# Fitting a nanobody to an XRE family transcriptional regulator

A loop phenylalanine was the most distinctive residue of this site, forming a hydrophobic patch with nearby valine and leucine side chains, bordered by charged ones. It belonged to the target, an XRE family transcriptional regulator from Bacillota, possibly represented here by a single domain.

Target sequence: MSELLGRRLRALRRLKRLTQHDLASEVGISVSMLSTIERGSKYPRVDLIKKFARVLDVPLEDLFVLPENNVAKHS

Starting nanobody (VHH): EVKLVESGGGLVQPGGSLRLSCAASGFTISNYIMGWYRQTPGKQRDLVADILSRGYINYGDSVKGRFTISRDNTKNTVYLQMNSLKPEDTAVYYCAATELSKSQKDYWGQGTQVTVSS

Here is the predicted structure of the unmutated complex.
Amino acid sequence: MSELLGRRLRALRRLKRLTQHDLASEVGISVSMLSTIERGSKYPRVDLIKKFARVLDVPLEDLFVLPENNVAKHS
Amino acid sequence: EVKLVESGGGLVQPGGSLRLSCAASGFTISNYIMGWYRQTPGKQRDLVADILSRGYINYGDSVKGRFTISRDNTKNTVYLQMNSLKPEDTAVYYCAATELSKSQKDYWGQGTQVTVSS
């Protein structure tokens, strides 16, 4: 759940060549909080998710990884 | 045409309960962020609860443990069960839908009045 969002966020941030400090500053949170979110230890609220998507210039759906996978084999 | 219609508001005594409904048309709610917000005169709209397309739920701090958001995808409807109501919960309650696109376009209902008083 939160691990998939955190991994996706980290991947997109690195793709855009932003440091954690850069992204945390742009969305108004501490670097520690961003690190916690990227590790999947905390799920961000929707308004923070919206800010992440805007700063990273991606659709919201790119941050909402569907963990039941794109393939039908979770059971 | 995207449309959100709230219902279920009214007058209730402190400690009472209400259930709000938001019927959506023109889109499928499972593909949107659905939420409830509330507003008192002279103040900004506050998040009450939202439910993400995947089913993750967030609550505002003042309503945690008292309110429950849910959705019924077959009826394309979102609900807000409000228990243990307090006078501070008096507000106009709005249903909202947010697109998952870059635009993050928001759609709003007309609002339904909830009044908690003796």

Nothing was measured in a lab: the structures and the verdict on every mutation were computed. Numbering is sequential along each chain and follows no antibody scheme. Mutations were always in the binder, and each mutant was made from and compared with the parent, meaning the best design up to that point.

## 1. L100→W

L100 in CDR3 made backbone-to-backbone hydrogen bonds with target L60 and E61, and lay against both residues and F64. With tryptophan there, binding was predicted to be poorer, so leucine stayed. The mutant could not be placed reliably on the target. Perhaps the indole was too bulky to let the backbones pair.

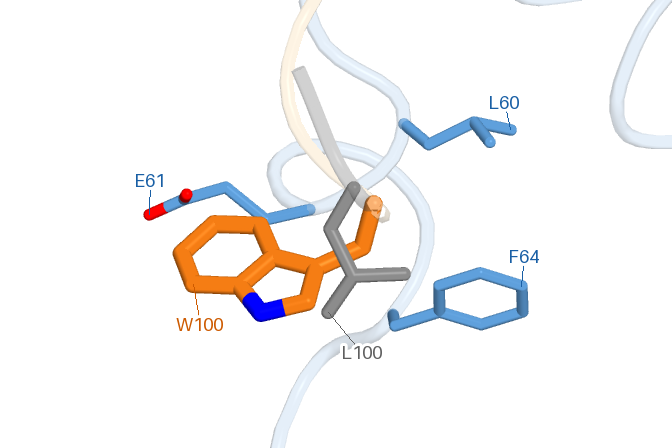
L100→W overlaid on the parent's pose, with the old side chain gray, the new one orange, and target L60, E61 and F64 blue. Here and below, any dashes link polar atoms that lie close in one sampled model; some don't hold up in repeat predictions, and the text doesn't count them.

## 2. R54→M

R54 in CDR2 rested on target L66 and P67. Relative to the parent, predicted binding was essentially unchanged, and arginine was kept. Methionine touched target F64 instead, so one nonpolar contact may simply have replaced another.

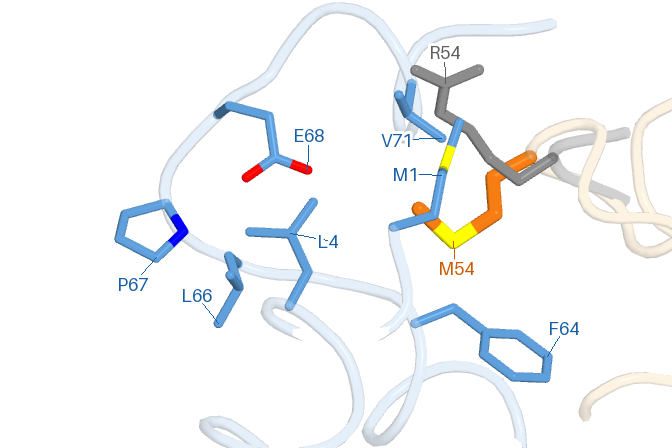
R54→M with target M1, L4, F64, L66, P67 and E68.

## 3. S101→T

S101 in CDR3 only grazed target P59 and L60. The mutation left the modelled complex about as stable as before and was not adopted. Threonine grazed the same residues, suggesting that its extra methyl group found little to bury itself against.

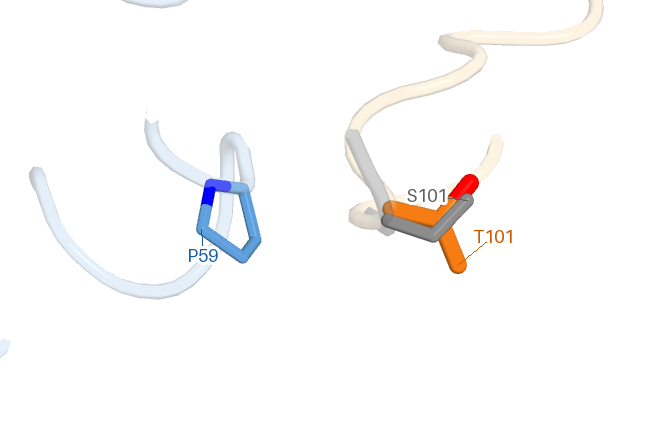
S101→T beside target P59.

## 4. I33→F

I33 in CDR1 sat against target V46 and F64. Set against the parent, this mutant was superior in predicted binding and became the new parent. F33 kept both contacts and also reached target I49 and L60, although binder L100 lost touch with target F64. The ring probably covered more of the hydrophobic patch in this background.

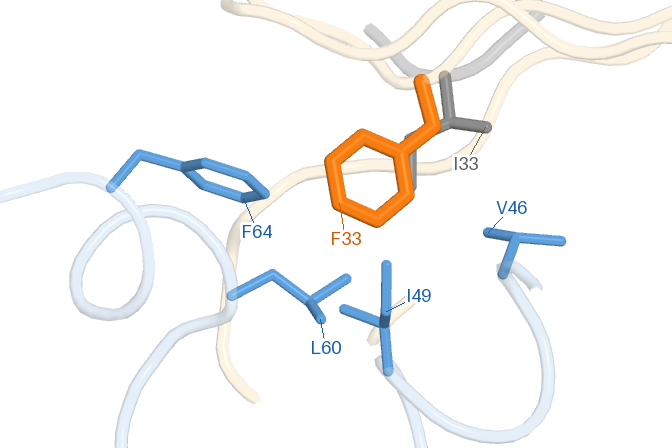
I33→F among target V46, I49, L60 and F64.

## 5. T98→L

T98 in CDR3 leaned on target K50 and hydrogen-bonded to it. In short, the prediction was much worse, and threonine stayed. No dependable binding geometry emerged. Leucine is larger and has no hydroxyl, so it may have crowded the lysine while taking away a polar partner.

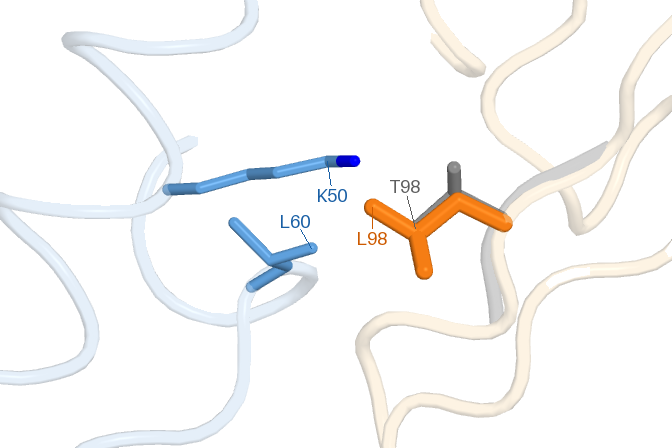
T98→L overlaid on the parent's pose, near target K50 and L60.

## 6. S53→D/Y59→D/T98→A

In CDR2, S53 brushed target F64 and Y59 brushed target R45, while T98 in CDR3 held its hydrogen bond to target K50. The calculation placed this mutant far below the parent, with no trustworthy arrangement of the complex. Losing the threonine hydroxyl could have hurt, as could putting a carboxylate beside the hydrophobic patch, but the three effects could not be separated.

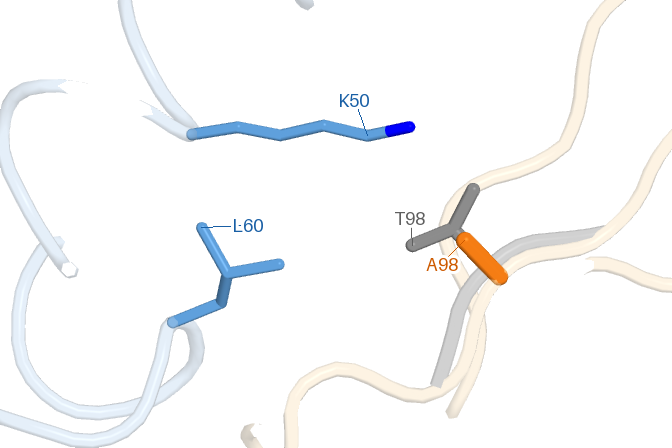
T98→A overlaid on the parent's pose, with target K50 and L60.

## 7. Q104→L

Q104 in CDR3 lay against target K50, R54 and L60, hydrogen-bonding to the lysine's backbone and to the arginine. With leucine substituted, binding was expected to be far poorer, and the parent stood. The binder's position became uncertain. Leucine has comparable bulk but no side-chain amide, which pointed to the hydrogen bonds as the likely loss.

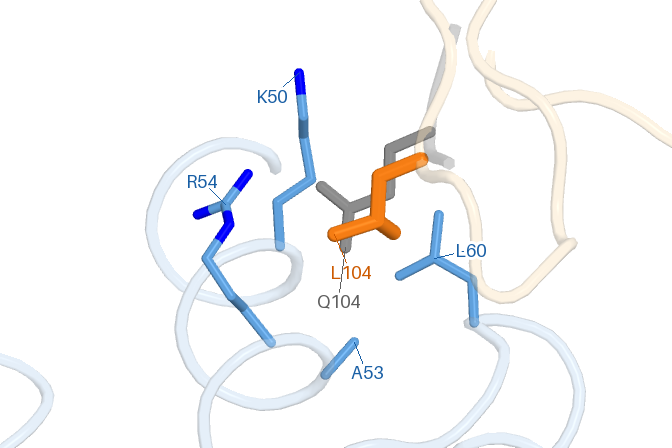
Q104→L with target K50, A53, R54 and L60.

## 8. L100→F

Binder L100 still nestled against target L60 and E61 and paired with their backbone. Predicted binding deteriorated sharply relative to the parent, which was retained. As with tryptophan, no convincing complex formed, suggesting that a rigid aromatic ring fitted badly where the chains ran so close.

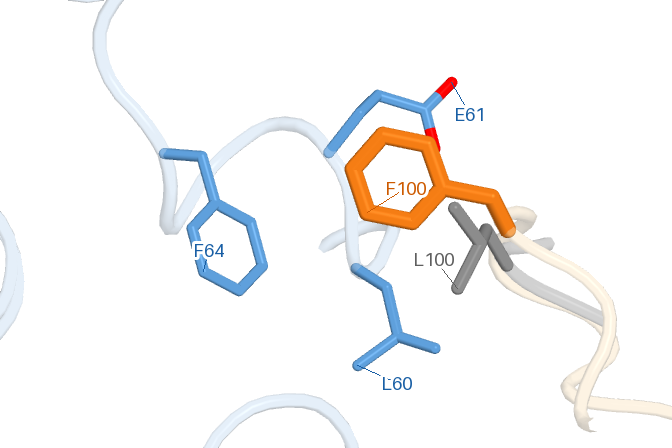
L100→F with target L60, E61 and F64.

## 9. G55→W

G55 in CDR2 had no consistent contact with the target. The mutation stabilized the predicted complex and was carried forward. W55 lay on target M1, and binder N58 gained a hydrogen bond to the backbone of target P44. Meanwhile, binder L52 left target Y43 and binder R54 left target F64. The indole probably added buried surface at an unused position, though the shifts along CDR2 may also have mattered.

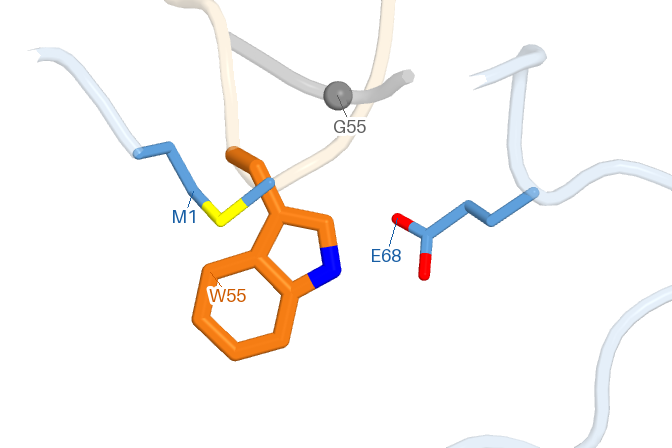
G55→W near target M1 and E68, with the old binder overlaid on the new pose.

## 10. S101→T

In the parent now carrying W55, S101 still made only glancing contact with target P59 and L60. Mutant and parent were practically indistinguishable in computed binding, so serine stayed. Threonine again added no contacts, as would fit a position on the fringe of the interface.

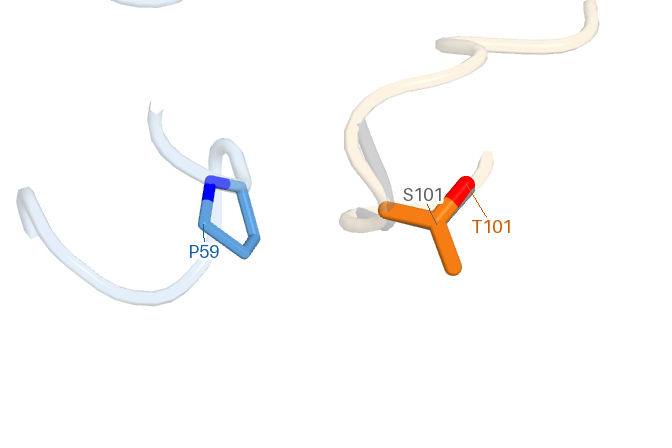
S101→T next to target P59.

## 11. R54→P

Binder R54 had no lasting target partner in this parent. In a word, the predicted effect was neutral, and the mutation was not kept. Proline found no partner either, although neighboring W55 picked up target P67. CDR2 apparently tolerated a more constrained backbone in this setting.

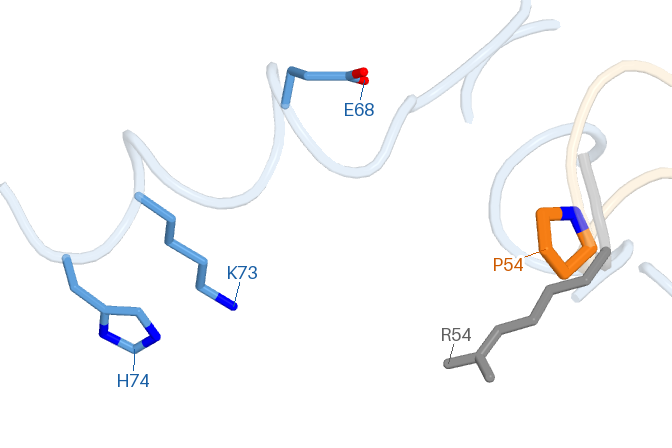
R54→P with target E68, K73 and H74.

## 12. N31→H/Y56→I/Y59→F

N31 in CDR1 made no regular contact. In CDR2, Y56 pressed against target M1, Y43 and F64, and Y59 skimmed target R45. The prediction put this mutant far below the parent and gave it no reliable placement. Removing the well-engaged Y56 ring seemed the likeliest cause, but no mutant tested that alone.

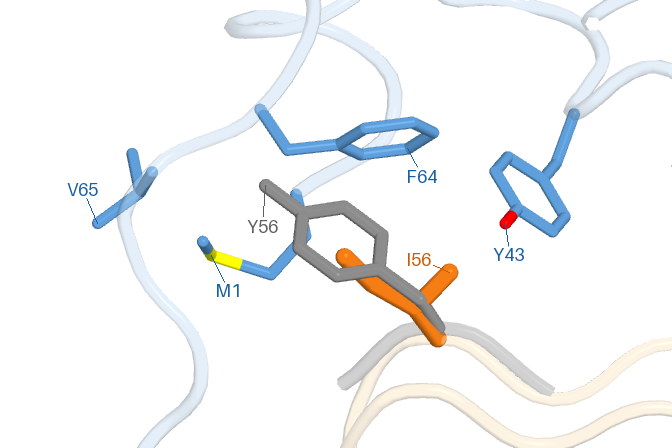
Y56→I overlaid on the parent's pose, with target M1, Y43, F64 and V65.

## 13. N58→S

N58 in CDR2 touched target Y43 and R45 and hydrogen-bonded to the backbone of P44 between them. With serine there, binding was predicted to be better, and this became the parent. S58 gave up that hydrogen bond but kept both other contacts. Binder L47 now met target V46, and binder D50 hydrogen-bonded to that valine's backbone. The shorter side chain may have let this face settle more snugly in this particular parent.

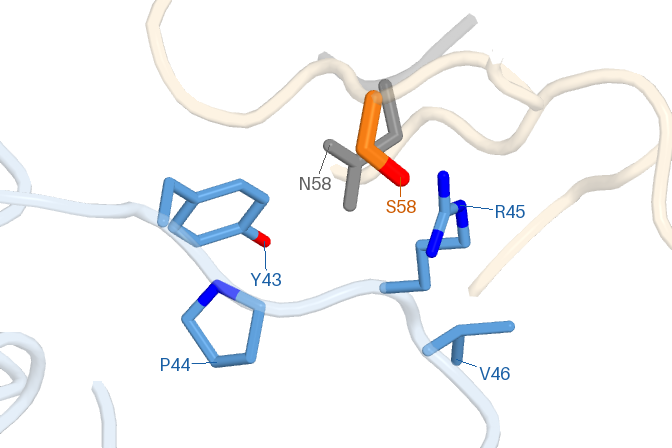
N58→S with target Y43, P44, R45 and V46.

## 14. L100→N

Binder L100 retained its packing and backbone pairing with target L60 and E61. Modelled binding fell steeply relative to the parent, so leucine again stayed. The complex had no well-defined geometry. Asparagine is close to leucine in size but polar, so together with the aromatic mutants it suggested that both shape and hydrophobicity mattered here.

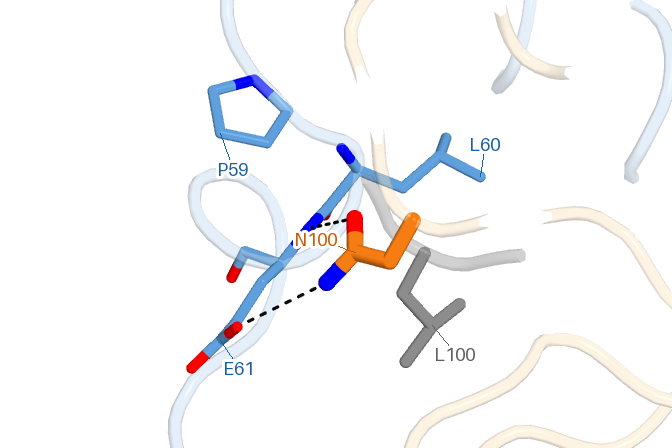
L100→N with target P59, L60 and E61.

## 15. F33→I/R54→P/K102→R

Binder F33 contacted target V46, I49 and F64, while binder R54 had no steady partner. K102 in CDR3 ran along target D57, V58 and P59, forming a salt bridge with the aspartate and a hydrogen bond to its backbone. Together, the mutations strongly destabilized the predicted complex, and the set was dropped.

I33 touched target V46, K50 and F64, P54 stayed unengaged, and R102 preserved both polar links to target D57. Binder Y56 gained target L5, but binder L47 lost target R45 and V46, and binder D50 lost its hydrogen bond to that valine. These changes did not readily explain so large a fall.

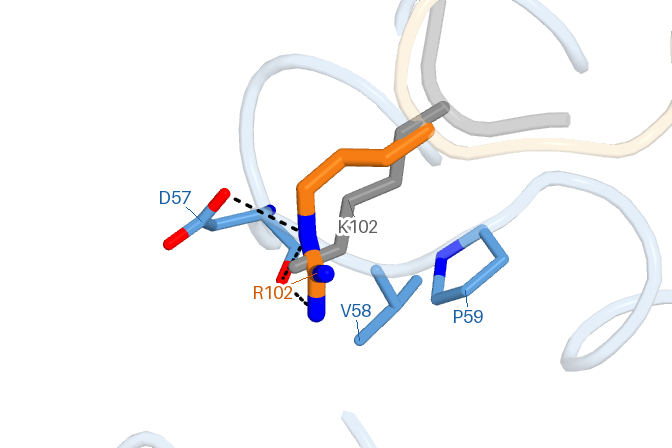
K102→R with target D57, V58 and P59.

## 16. F33→I/S58→N/K102→R

In the same parent, F33 sat on target V46, I49 and F64, S58 touched target Y43 and R45, and K102 engaged target D57 through P59. This mutant was superior in predicted binding, and all three mutations were carried forward.

I33 contacted target V46 and F64, N58 touched target Y43, and R102 kept both polar links to target D57. Framework D46 gained a salt bridge with target R45, and binder Y56 reached target L4 and L5, while binder L47 and D50 let go of target V46. The gains presumably outweighed the losses, but no single mutation could be credited. This sequence differed from the previous mutant only at positions 54 and 58, where proline had been neutral and serine favorable, so the effects seemed to depend on background.

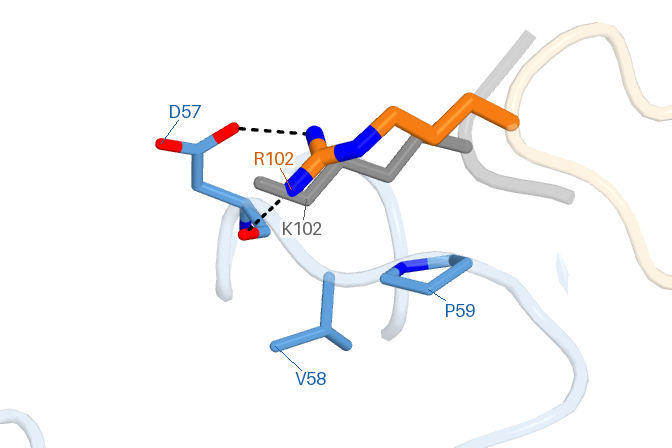
K102→R alongside target D57, V58 and P59.

## 17. N58→G

Binder N58 now rested on target Y43 alone. Put briefly, predicted binding was much worse, and asparagine stayed. Glycine scarcely reached the tyrosine, and the easing of a like-charge approach between binder D106 and target D47 did not compensate. Since serine and asparagine had both maintained the tyrosine contact, the position probably needed a side chain, either for packing or to limit backbone flexibility.

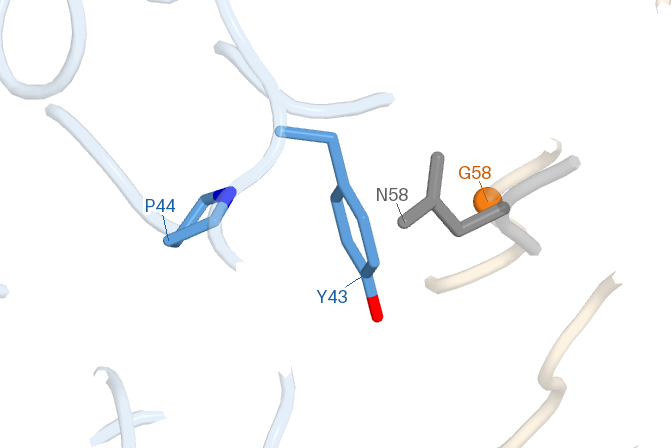
N58→G beside target Y43 and P44.

## 18. R54→A/N58→G/E99→T

In this parent, R54 formed a salt bridge with target E68, N58 lay on target Y43, and E99 in CDR3 just brushed target L60. The calculation ranked the mutant far below the parent, and no credible binding mode emerged. N58→G had been very costly alone and might have sufficed, leaving the effects of the other two mutations unknown.

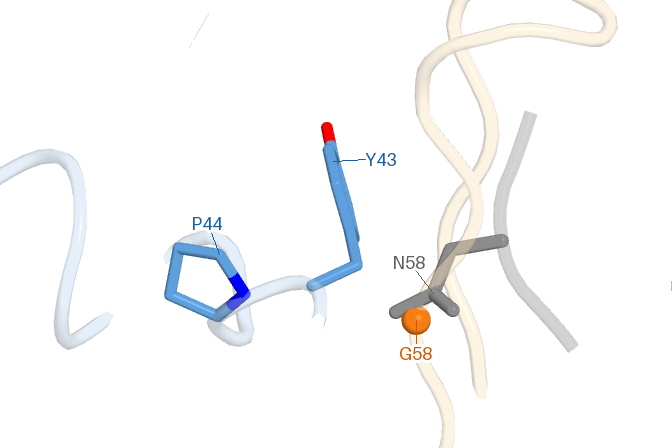
N58→G with target Y43 and P44.

## What this target wants from a binder

The best design overall was mutant 16: EVKLVESGGGLVQPGGSLRLSCAASGFTISNYIMGWYRQTPGKQRDLVADILSRWYINYGDSVKGRFTISRDNTKNTVYLQMNSLKPEDTAVYYCAATELSRSQKDYWGQGTQVTVSS

Its predicted binding was far better than the start's, with moderate confidence in the modelled interface. Positions 33 and 58 had returned to their starting residues, leaving G55→W/K102→R as the net difference.

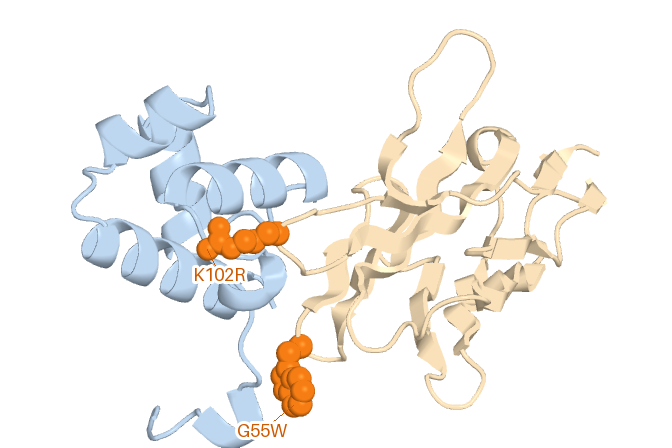
The whole final complex, with the target pale blue, the binder pale orange, and the side chains that differ from the start as orange spheres.

In CDR3, the predictions favored a medium aliphatic side chain, L100, where the backbone paired with target L60 and E61. They also favored a small polar T98 and the Q104 amide, which hydrogen-bonded to target K50 and R54. Either lysine or arginine at binder position 102 formed a salt bridge with target D57.

In CDR1 and CDR2, they favored hydrophobic cover around target F64. Isoleucine or phenylalanine at position 33 supplied it, depending on background, alongside binder L52 and Y56. A large aromatic at position 55 extended the interface to target M1, L4 and L66 through E68, while asparagine or serine at 58 held target Y43.

Binder positions 54 and 101 tolerated the single mutations tried. The changes to avoid, by these predictions, were aromatics or asparagine at 100, leucine at 98 or 104, and glycine at 58. Combinations needed checking in their own right, even when their parts looked harmless.